A nanobody against an excisionase-family DNA binding domain

The starting design was a 113-residue nanobody, modelled against an excisionase-family DNA binding domain from Sedimentisphaera salicampi. It sat across a helical face of the target and the neighboring strands and loops.

Target sequence: MKLKNINQIANELDLPLSWIKEQVEAGKIPCLRIGRKYKFELEAVKASLAEMAAKRKEVKPKQAESAMLTSGQVRAKLNVGKTLFYEMLSDGRIGVRPLRAGRKLLFPAAELERWFEASIEAGGFIPADRWRQYKSRGGK

Starting nanobody sequence: DVQLQASGGGSVQAGGSLRLSCVASQNLDYFIPLGWYRQVPGSQRERVALIAEDFIGYAGSVEGRFTISRDNAKNSIYLQMNNLKPEDSAVYYCRARDEDVYWGQGTQVTVSS

Predicted complex (target, then binder):
Amino acid sequence: MKLKNINQIANELDLPLSWIKEQVEAGKIPCLRIGRKYKFELEAVKASLAEMAAKRKEVKPKQAESAMLTSGQVRAKLNVGKTLFYEMLSDGRIGVRPLRAGRKLLFPAAELERWFEASIEAGGFIPADRWRQYKSRGGK
Amino acid sequence: DVQLQASGGGSVQAGGSLRLSCVASQNLDYFIPLGWYRQVPGSQRERVALIAEDFIGYAGSVEGRFTISRDNAKNSIYLQMNNLKPEDSAVYYCRARDEDVYWGQGTQVTVSS
């Protein structure tokens, strides 16, 4: 079994390199440290990813299919156009932190719904820095 | 840590052109959004151009004259500035966002009449 570097793993799995790096740093993808470099065994990585997918499967298939929203779906939910949406994102006015899948953004649907409901109650969109604080205090 | 290196500023006569470059220390896919901002002394930085996913947007004052682009192979974004006017004189900054905001070092653009 040949060990692979992080670029090879990303390419062979057809997954964004940045996403793989995040999973490695979070300790969610198995790796070996050889000297100052990290090496990966492809089948072990695949098994770890399959386990992650199985955990999401427990959330129910239909909820798992809608667990993440694209930027277009979020714009539709907020009823804002592209220009306003990306300006809000750039300025930190979209409270929910998206996941990066290459050049695309995916927003956790349940968190987005909670953020939107809280923003309606607050009378305005809760910015990202306040939403992080709001979440850590349990939404008080 | 993320580093952005901006370059390409300089002095030019009105009507001239300049091309700004910004090189990131990491793959550009790491940053959504990416953009260019400018600042005149005594004012707040203003957004000039923005790239996020497939979206590109410009400030009204530069639309039609400025073009933002990216080259993932070089981890770079560019700002092509045509038909420059004296009011375009400013320090230009590239900006990248993920969870945090990262700014490049400014590059001075001076447009003389």
């Amino acid at each position: 079994m040949k060990l692979k570097n992080i670029n090879q793993i990303a390419n062979e799995l057809d997954l964004p390199l940045s996403w793989i790096k995040e999973q490695v740093e979070a300790g969610k993808i198995p790796c070996l440290r050889i000297g100052r470099k990290y090496k990966f065994e492809l089948e072990a990585v695949k098994a770890s990813l399959a386990e992650m997918a199985a955990k999401r499967k427990e959330v129910k298939p239909k909820q798992a299919e809608s667990a993440m929203l694209t930027s277009g779906q979020v714009r539709a939910k907020l009823n804002v156009g592209k220009t306003l949406f990306y300006e809000m994102l750039s300025d930190g006015r979209i409270g929910v932190r998206p996941l990066r899948a290459g050049r695309k953004l995916l927003f956790p649907a349940a968190e987005l719904e909670r953020w939107f409901e809280a923003s309606i109650e607050a009378g305005g969109f809760i910015p990202a820095d306040r939403w992080r604080q709001y979440k850590s205090r349990g939404g008080k | 840590d993320v580093q952005l290196q901006a370059s390409g500023g300089g002095s030019v006569q009105a009507g001239g052109s300049l091309r700004l470059s910004c090189v990131a220390s990491q793959n550009l896919d790491y940053f959504i959004p990416l953009g260019w901002y400018r600042q005149v002394p005594g004012s707040q930085r203003e957004r000039v151009a923005l790239i996020a996913e497939d979206f590109i947007g410009y400030a009204g004052s530069v639309e039609g004259r400025f073009t933002i682009s990216r080259d993932n192979a070089k981890n770079s974004i560019y700002l092509q500035m045509n038909n420059l006017k004296p009011e375009d004189s400013a320090v230009y900054y590239c900006r990248a966002r993920d969870e945090d905001v990262y700014w490049g070092q400014g590059t001075q653009v001076t447009v003389s009449s």

Numbering is sequential along each chain, with no antibody scheme applied. The binder's CDR2 gathered around target Tyr86, while CDR1 ran from target Leu89 and Ser90 to Arg100 and Arg103. CDR3 reached target Ser90, Arg97 and Arg132, and framework Arg47 formed salt bridges with target Glu87 and Asp91.

Every structure here, and every gain, loss or lack of change, was estimated by computation rather than measured. Each design was made by mutating the binder in the best design so far, called the parent, and was compared with that parent.

1. Leu50→Tyr and Ala52→Val enlarged two CDR2 residues that both packed against target Tyr86. The pair was predicted to be deleterious and was dropped. No reliable binding pose emerged, so neither mutation could be singled out.

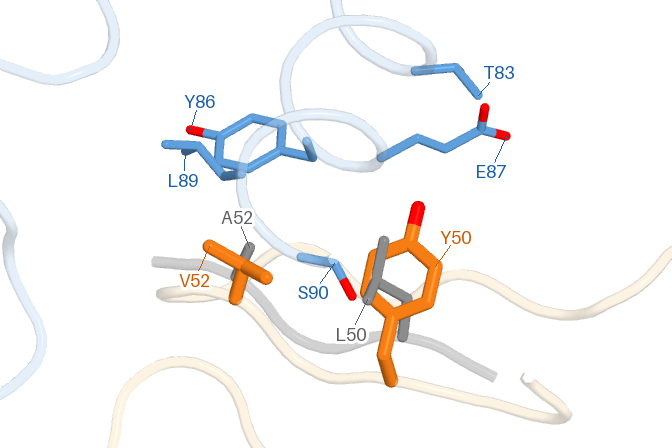
Leu50→Tyr and Ala52→Val near target Tyr86, Glu87, Leu89 and Ser90, with old side chains in gray, new ones in orange and target residues in blue. Only one of the repeated predictions is pictured each time, with dashes for its possible hydrogen bonds; some don't hold up in repeat predictions, and the text doesn't count them.

2. Ala52→Val alone added two methyl groups to a residue resting on target Tyr86. This design was predicted to bind more weakly, and the parent stayed. The complex could not be modelled with confidence. Perhaps the branched side chain fitted poorly among the neighbors it had in this parent.

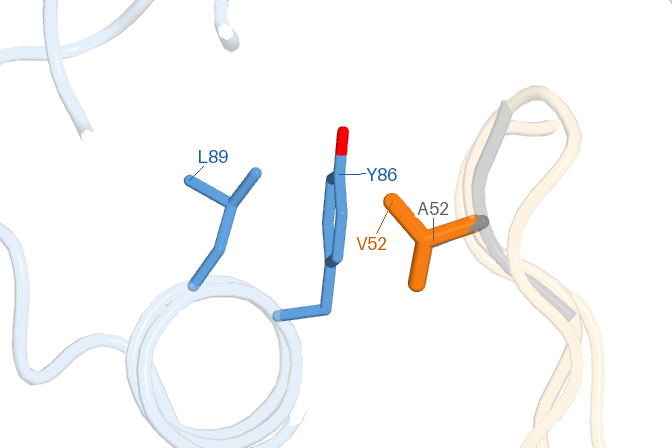
Ala52→Val beside target Tyr86 and Leu89.

3. Tyr30→Asp changed a CDR1 residue whose backbone hydrogen-bonded to target Arg100. The mutation was predicted to be neutral and was not kept. Asp30 only grazed Arg100, and binder Ile32 lost its backbone bond to that arginine, while binder Glu99 gained one to target Arg132. These changes may have offset each other.

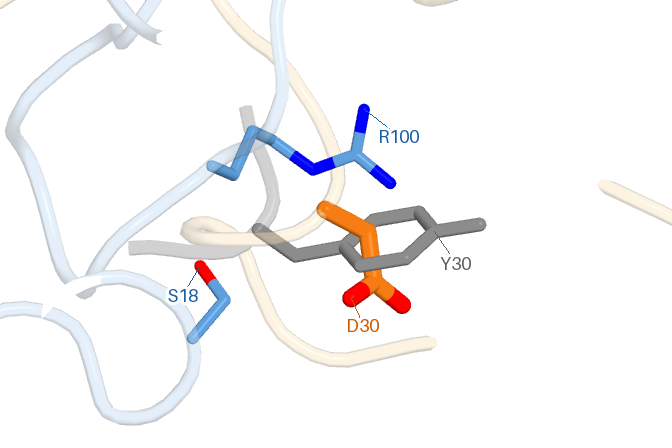
Tyr30→Asp with target Ser18 and Arg100.

4. Phe55→Leu removed a CDR2 ring that lay against target Lys82, Thr83 and Tyr86. The result was a large predicted loss, with no dependable pose, and Phe55 was retained. Leucine is also hydrophobic, so this helical patch probably needed the breadth or flatness of the ring.

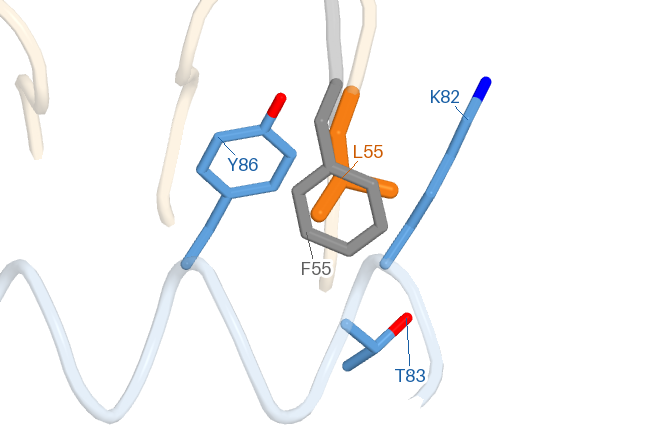
Phe55→Leu against target Lys82, Thr83 and Tyr86.

5. Pro33→Met was combined with Glu53→Gln. The proline packed on target Leu89 and Ser90. The glutamate hydrogen-bonded to target Ser71, Tyr86 and the Leu105 backbone, and packed against Tyr86, Lys104 and Leu105. The design was predicted to bind far more weakly and was discarded. Its pose was uncertain. Methionine may have crowded the helix, or glutamine may have upset the hydrogen bonds by replacing an acceptor with a donor.

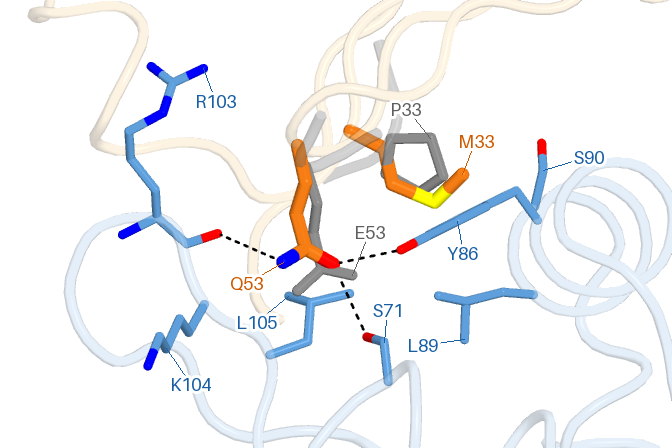
Glu53→Gln and Pro33→Met among target Ser71, Tyr86, Leu89, Ser90, Lys104 and Leu105.

6. Ile32→Phe and Ala52→Ile added hydrophobic bulk to CDR1 and CDR2. Ile32 had packed on target Arg103 and Leu105 and bonded to Arg100 through its backbone, while Ala52 touched target Tyr86. The pair was predicted to be deleterious, leaving the parent in place. Without a trustworthy pose, the cause remained open.

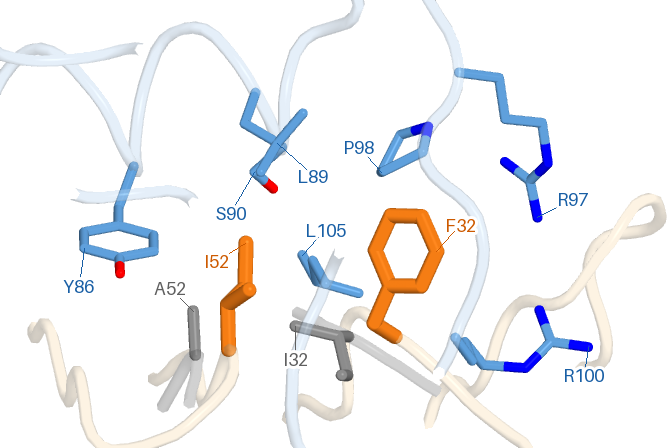
Ile32→Phe and Ala52→Ile near target Tyr86, Leu89, Pro98, Arg100 and Leu105.

7. Asp98→Glu lengthened an acidic CDR3 residue that only brushed target Arg100. The mutation was predicted to be neutral and was not carried forward. Glu98 formed a salt bridge with target Arg97, but such pairs may add little when water competes for both charges.

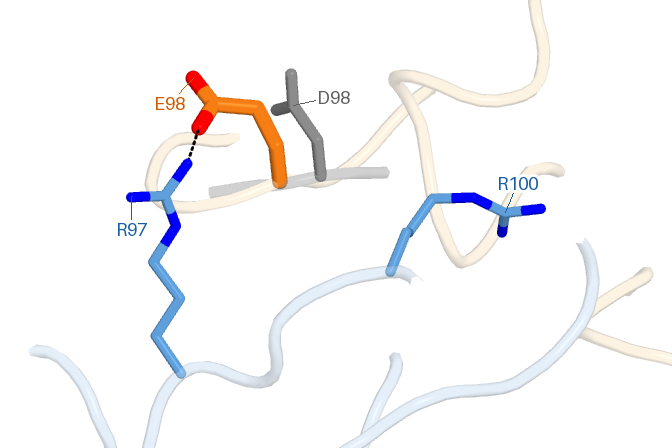
Asp98→Glu with target Arg97 and Arg100.

8. Pro33→Ala and Leu50→Tyr changed the residue on target Leu89 and Ser90 and one of those on target Tyr86. Together they gave a predicted gain, and this design became the parent. Tyr50 spread across target Tyr86, Glu87 and Ser90 and hydrogen-bonded to the Glu87 backbone, while Ala33 kept contact with Ser90. Binder Ile32 traded its earlier contacts for target Leu89 and Pro98, and binder Asp100 gained a salt bridge with target Arg132. Wider coverage of the helix and a resettled CDR1 could both have helped, but neither mutation was tested alone.

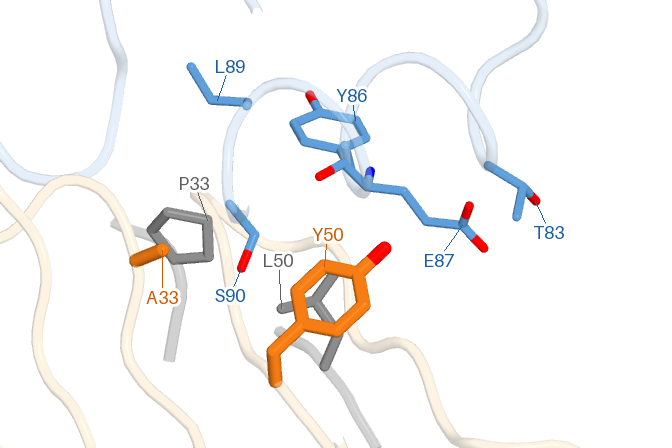
Leu50→Tyr and Pro33→Ala along target Tyr86, Glu87, Leu89 and Ser90.

9. Phe31→Trp enlarged a CDR1 ring that scarcely reached target Arg100, and Ala52→Val again altered the contact with target Tyr86. The design was predicted to bind more tightly, and both mutations were carried forward. Trp31 remained peripheral, whereas Val52 packed on target Tyr86, Leu89 and Ser90, and binder Ile32 left Leu89. Valine had been a predicted loss in design 2, so its effect apparently depended on its surroundings, now including Trp31, Ala33 and Tyr50. The credit could not be divided between the two mutations.

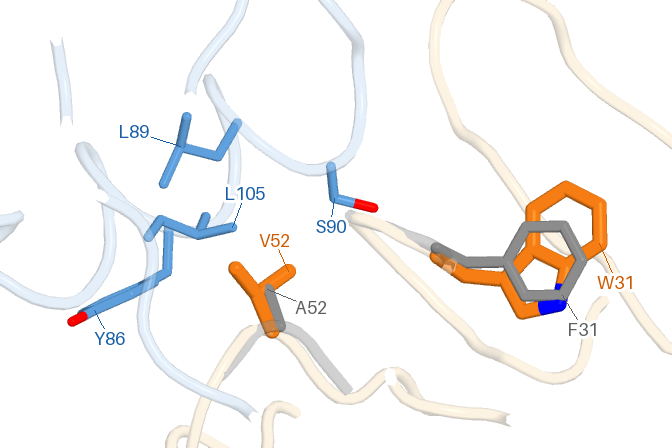
Ala52→Val and Phe31→Trp near target Tyr86, Leu89, Ser90 and Leu105.

10. Asp29→Leu and Ile32→Val changed CDR1 residues that in this parent packed on target Gly102 and Pro98, respectively. A predicted loss followed, and neither was kept. Val32 still touched Pro98, but Leu29 took over the backbone bond to target Arg100 from binder Tyr30. Binder Arg70 came close to the like-charged Arg100, and binder Glu99 lost its salt bridge with target Arg97. The loop may have shifted unfavorably.

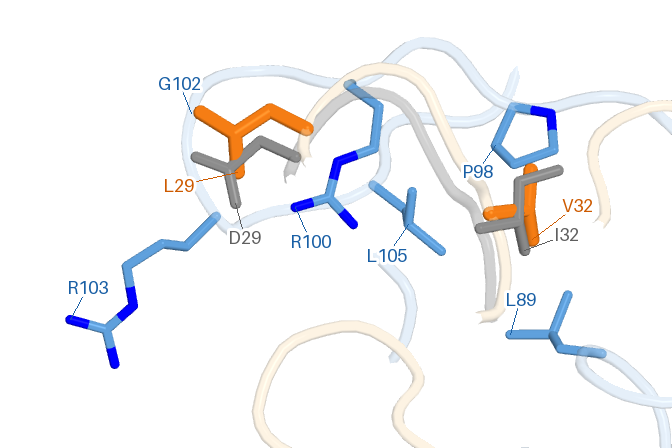
Ile32→Val and Asp29→Leu near target Pro98, Arg100, Gly102 and Arg103.

11. Asp54→Tyr replaced a CDR2 acid that by now formed a salt bridge with target Arg103. The mutation was predicted to be beneficial and gave the new parent. Tyr54 packed against Arg103, and the backbone of binder Glu53 gained a hydrogen bond to the same residue. An aromatic ring can lie along an arginine's carbon chain and flat charged group, which probably suited this loop better than charge pairing did.

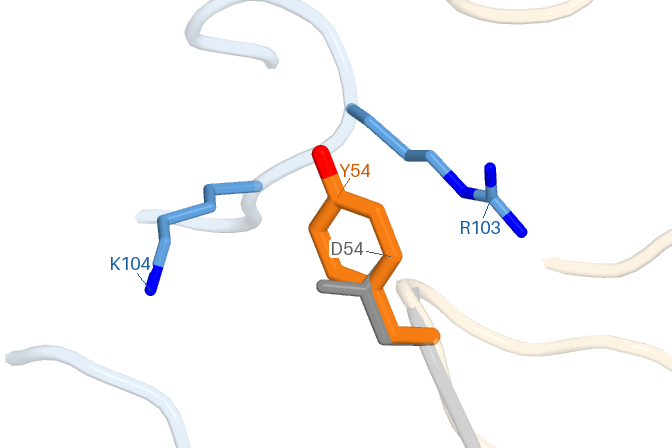
Asp54→Tyr beside target Arg103 and Lys104.

12. Asp29→Thr and Asp98→His removed two acids, one packed on target Gly102 and Arg103, the other now salt-bridged to target Arg97. The pair was predicted to be strongly deleterious and was dropped. His98 hardly met Arg97, and Thr29 took the backbone bond to target Arg100 from binder Tyr30. Binder Trp31 also bonded to Arg100, while Glu53 lost its backbone bond to target Arg103. Either the CDR1 rearrangement or the loss of negative charge facing these arginines could have been responsible.

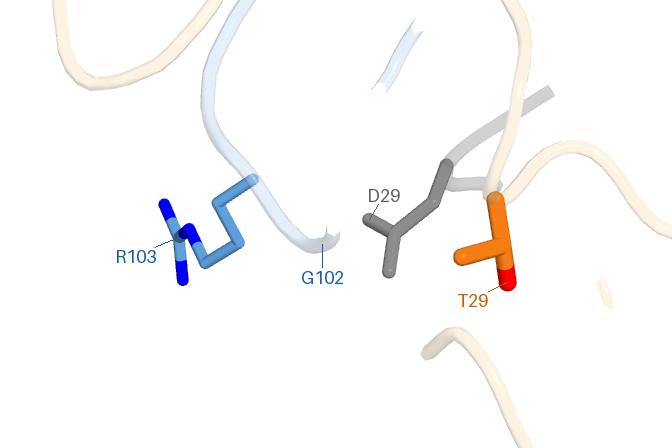
Asp29→Thr next to target Gly102 and Arg103.

13. Arg95→Ile and Asp100→Ile made two CDR3 positions hydrophobic. Binder Arg95 had hydrogen-bonded to the backbone of target Ser90, and binder Asp100 had paired with target Arg132. The design was predicted to bind more weakly, so the parent stood. Neither isoleucine held a lasting contact, suggesting that polar links were lost with no packing in return.

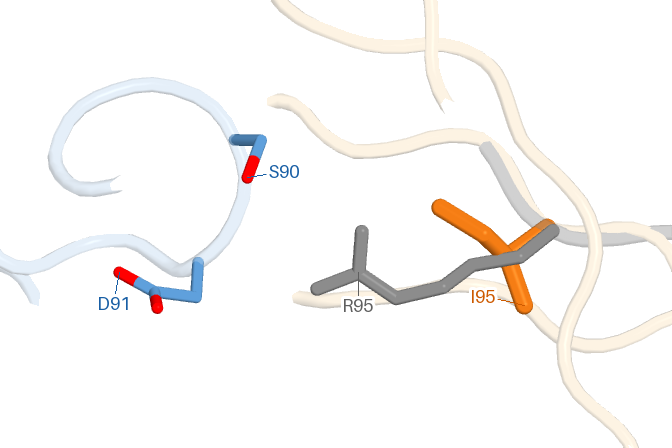
Arg95→Ile near target Ser90 and Asp91.

14. Tyr54→Glu put an acid in place of the ring lying on target Arg103. It brought a predicted loss and was not kept. Despite its complementary charge, Glu54 found no stable partner, and the backbone bond from binder Glu53 to Arg103 disappeared. The ring may have been holding the arginine in position for that bond.

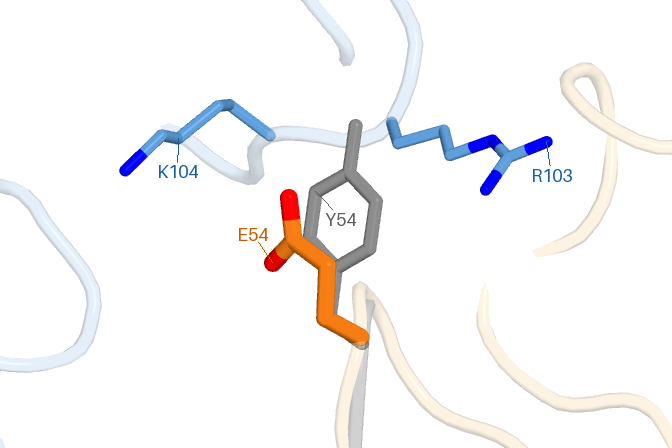
Tyr54→Glu with target Arg103 and Lys104.

15. Asp29→Arg reversed a charge beside target Gly102 and Arg103. With it came Arg97→Lys, at a binder residue that hydrogen-bonded to the target Ser90 backbone and packed on Asp91 and Gly92. The design was predicted to bind much more weakly and was set aside. Lys97 only skimmed target Leu89 through Gly92. Arg29 took the backbone bond to target Arg100 from binder Tyr30, and Glu53 lost its bond to target Arg103. Lysine's shorter reach and the added positive charge near target arginines were both plausible causes.

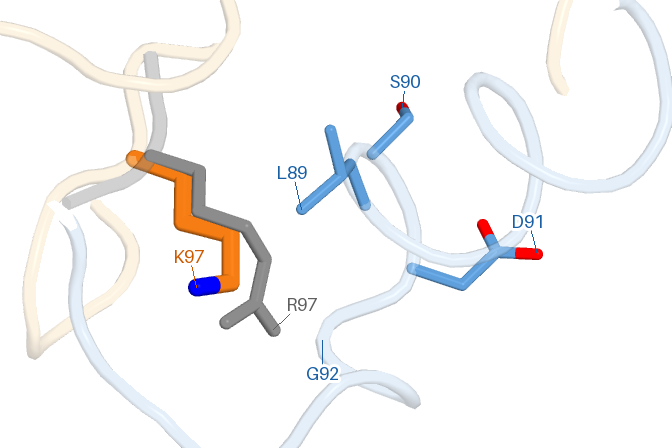
Binder Arg97→Lys near target Leu89, Ser90, Asp91 and Gly92.

16. Arg95→Ala on its own trimmed away a side chain that bonded to the target Ser90 backbone. This was predicted to be deleterious, and the arginine stayed. Ala95 made no persistent contact, and binder Arg47 gave up its salt bridge with target Glu87 while gaining a hydrogen bond to Ser90. Arg95 therefore seemed to contribute in its own right, consistent with design 13.

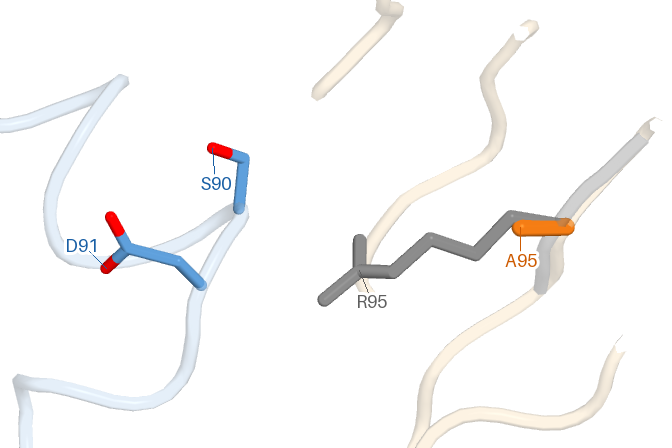
Arg95→Ala near target Ser90 and Asp91.

17. Tyr54→Asp restored the original acid at the contact with target Arg103, while binder Arg97→Leu changed the residue reaching target Ser90, Asp91 and Gly92. The outcome was a large predicted loss, and the parent was retained. Asp54 recovered its salt bridge, but binder Glu53 lost its backbone bond to Arg103. Leu97 packed on Ser90 without a hydrogen bond. Undoing design 11 probably explained part of the loss, and the leucine may have added to it.

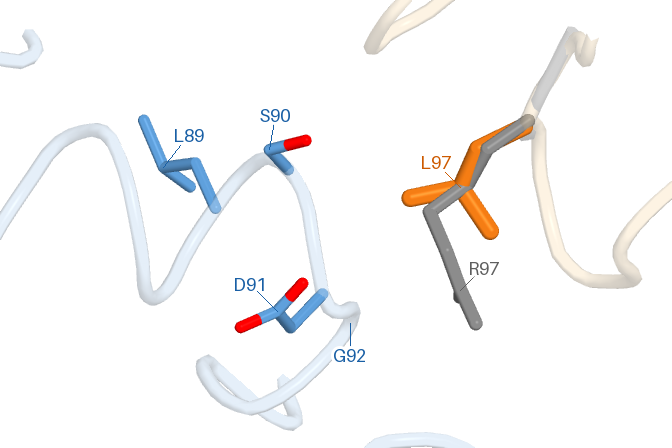
Binder Arg97→Leu beside target Leu89, Ser90, Asp91 and Gly92.

18. Tyr54→Gln exchanged the ring on target Arg103 for a neutral amide. The mutation was predicted to be strongly deleterious and was dropped. Gln54 made only glancing contact with Arg103, and binder Glu53 again lost its backbone bond. This supported a role for ring packing, although the contacts did not explain why glutamine fared worse than glutamate.

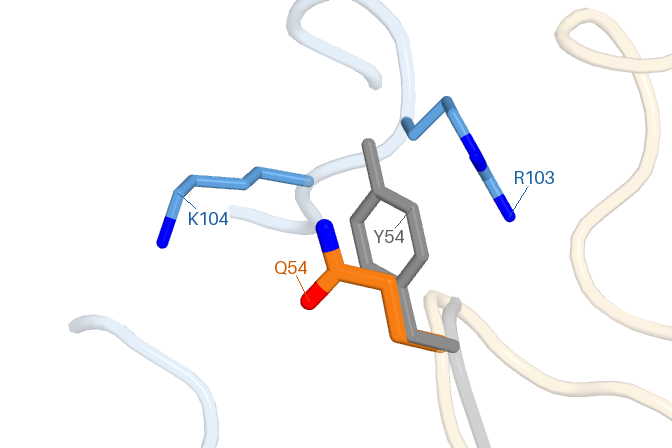
Tyr54→Gln with target Arg103 and Lys104.

The best design overall was design 11, carrying Phe31→Trp, Pro33→Ala, Leu50→Tyr, Ala52→Val and Asp54→Tyr. It was predicted to bind far more tightly than the starting nanobody, with a confidently modelled interface.

Final nanobody sequence: DVQLQASGGGSVQAGGSLRLSCVASQNLDYWIALGWYRQVPGSQRERVAYIVEYFIGYAGSVEGRFTISRDNAKNSIYLQMNNLKPEDSAVYYCRARDEDVYWGQGTQVTVSS

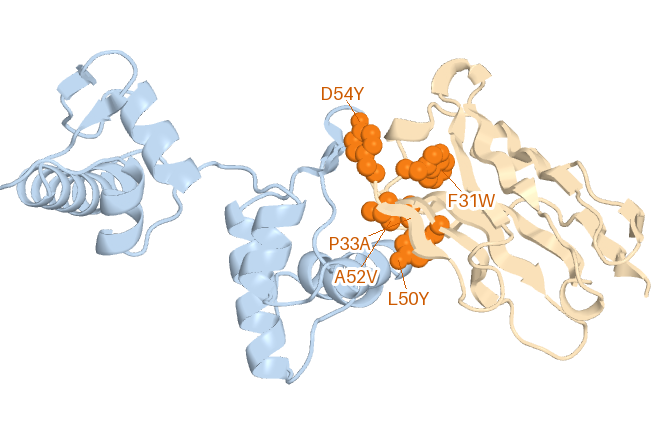
The whole final complex, with the target in pale blue, the binder in pale orange and the side chains that differ from the start as orange spheres.

Against this target, the predictions favored close packing on the helical face around Tyr86 and Ser90. On the binder, that meant an aromatic ring at position 55, tyrosine at 50 together with a small residue at 33, and valine at 52 only in the company of Trp31, Ala33 and Tyr50. At target Arg103, they favored tyrosine at binder position 54 over either acid or glutamine.

The favored polar contacts came from binder Glu53, accepting hydrogen bonds around target Ser71, Tyr86 and Leu105, and from binder Arg95 and Arg97, reaching the target Ser90 backbone. Binder Asp29 and the CDR3 acids at 98 to 100 faced the target's arginines, and framework Arg47 paired with target Glu87 and Asp91. Of these polar residues, only Arg95 had its contribution tested by removing it alone.

The predictions argued against losing the rings at binder positions 54 and 55, shortening Arg95, or counting on a new salt bridge to tighten binding. More tentatively, since the evidence came from paired mutations, they also argued against replacing binder Asp29, Glu53 or Arg97.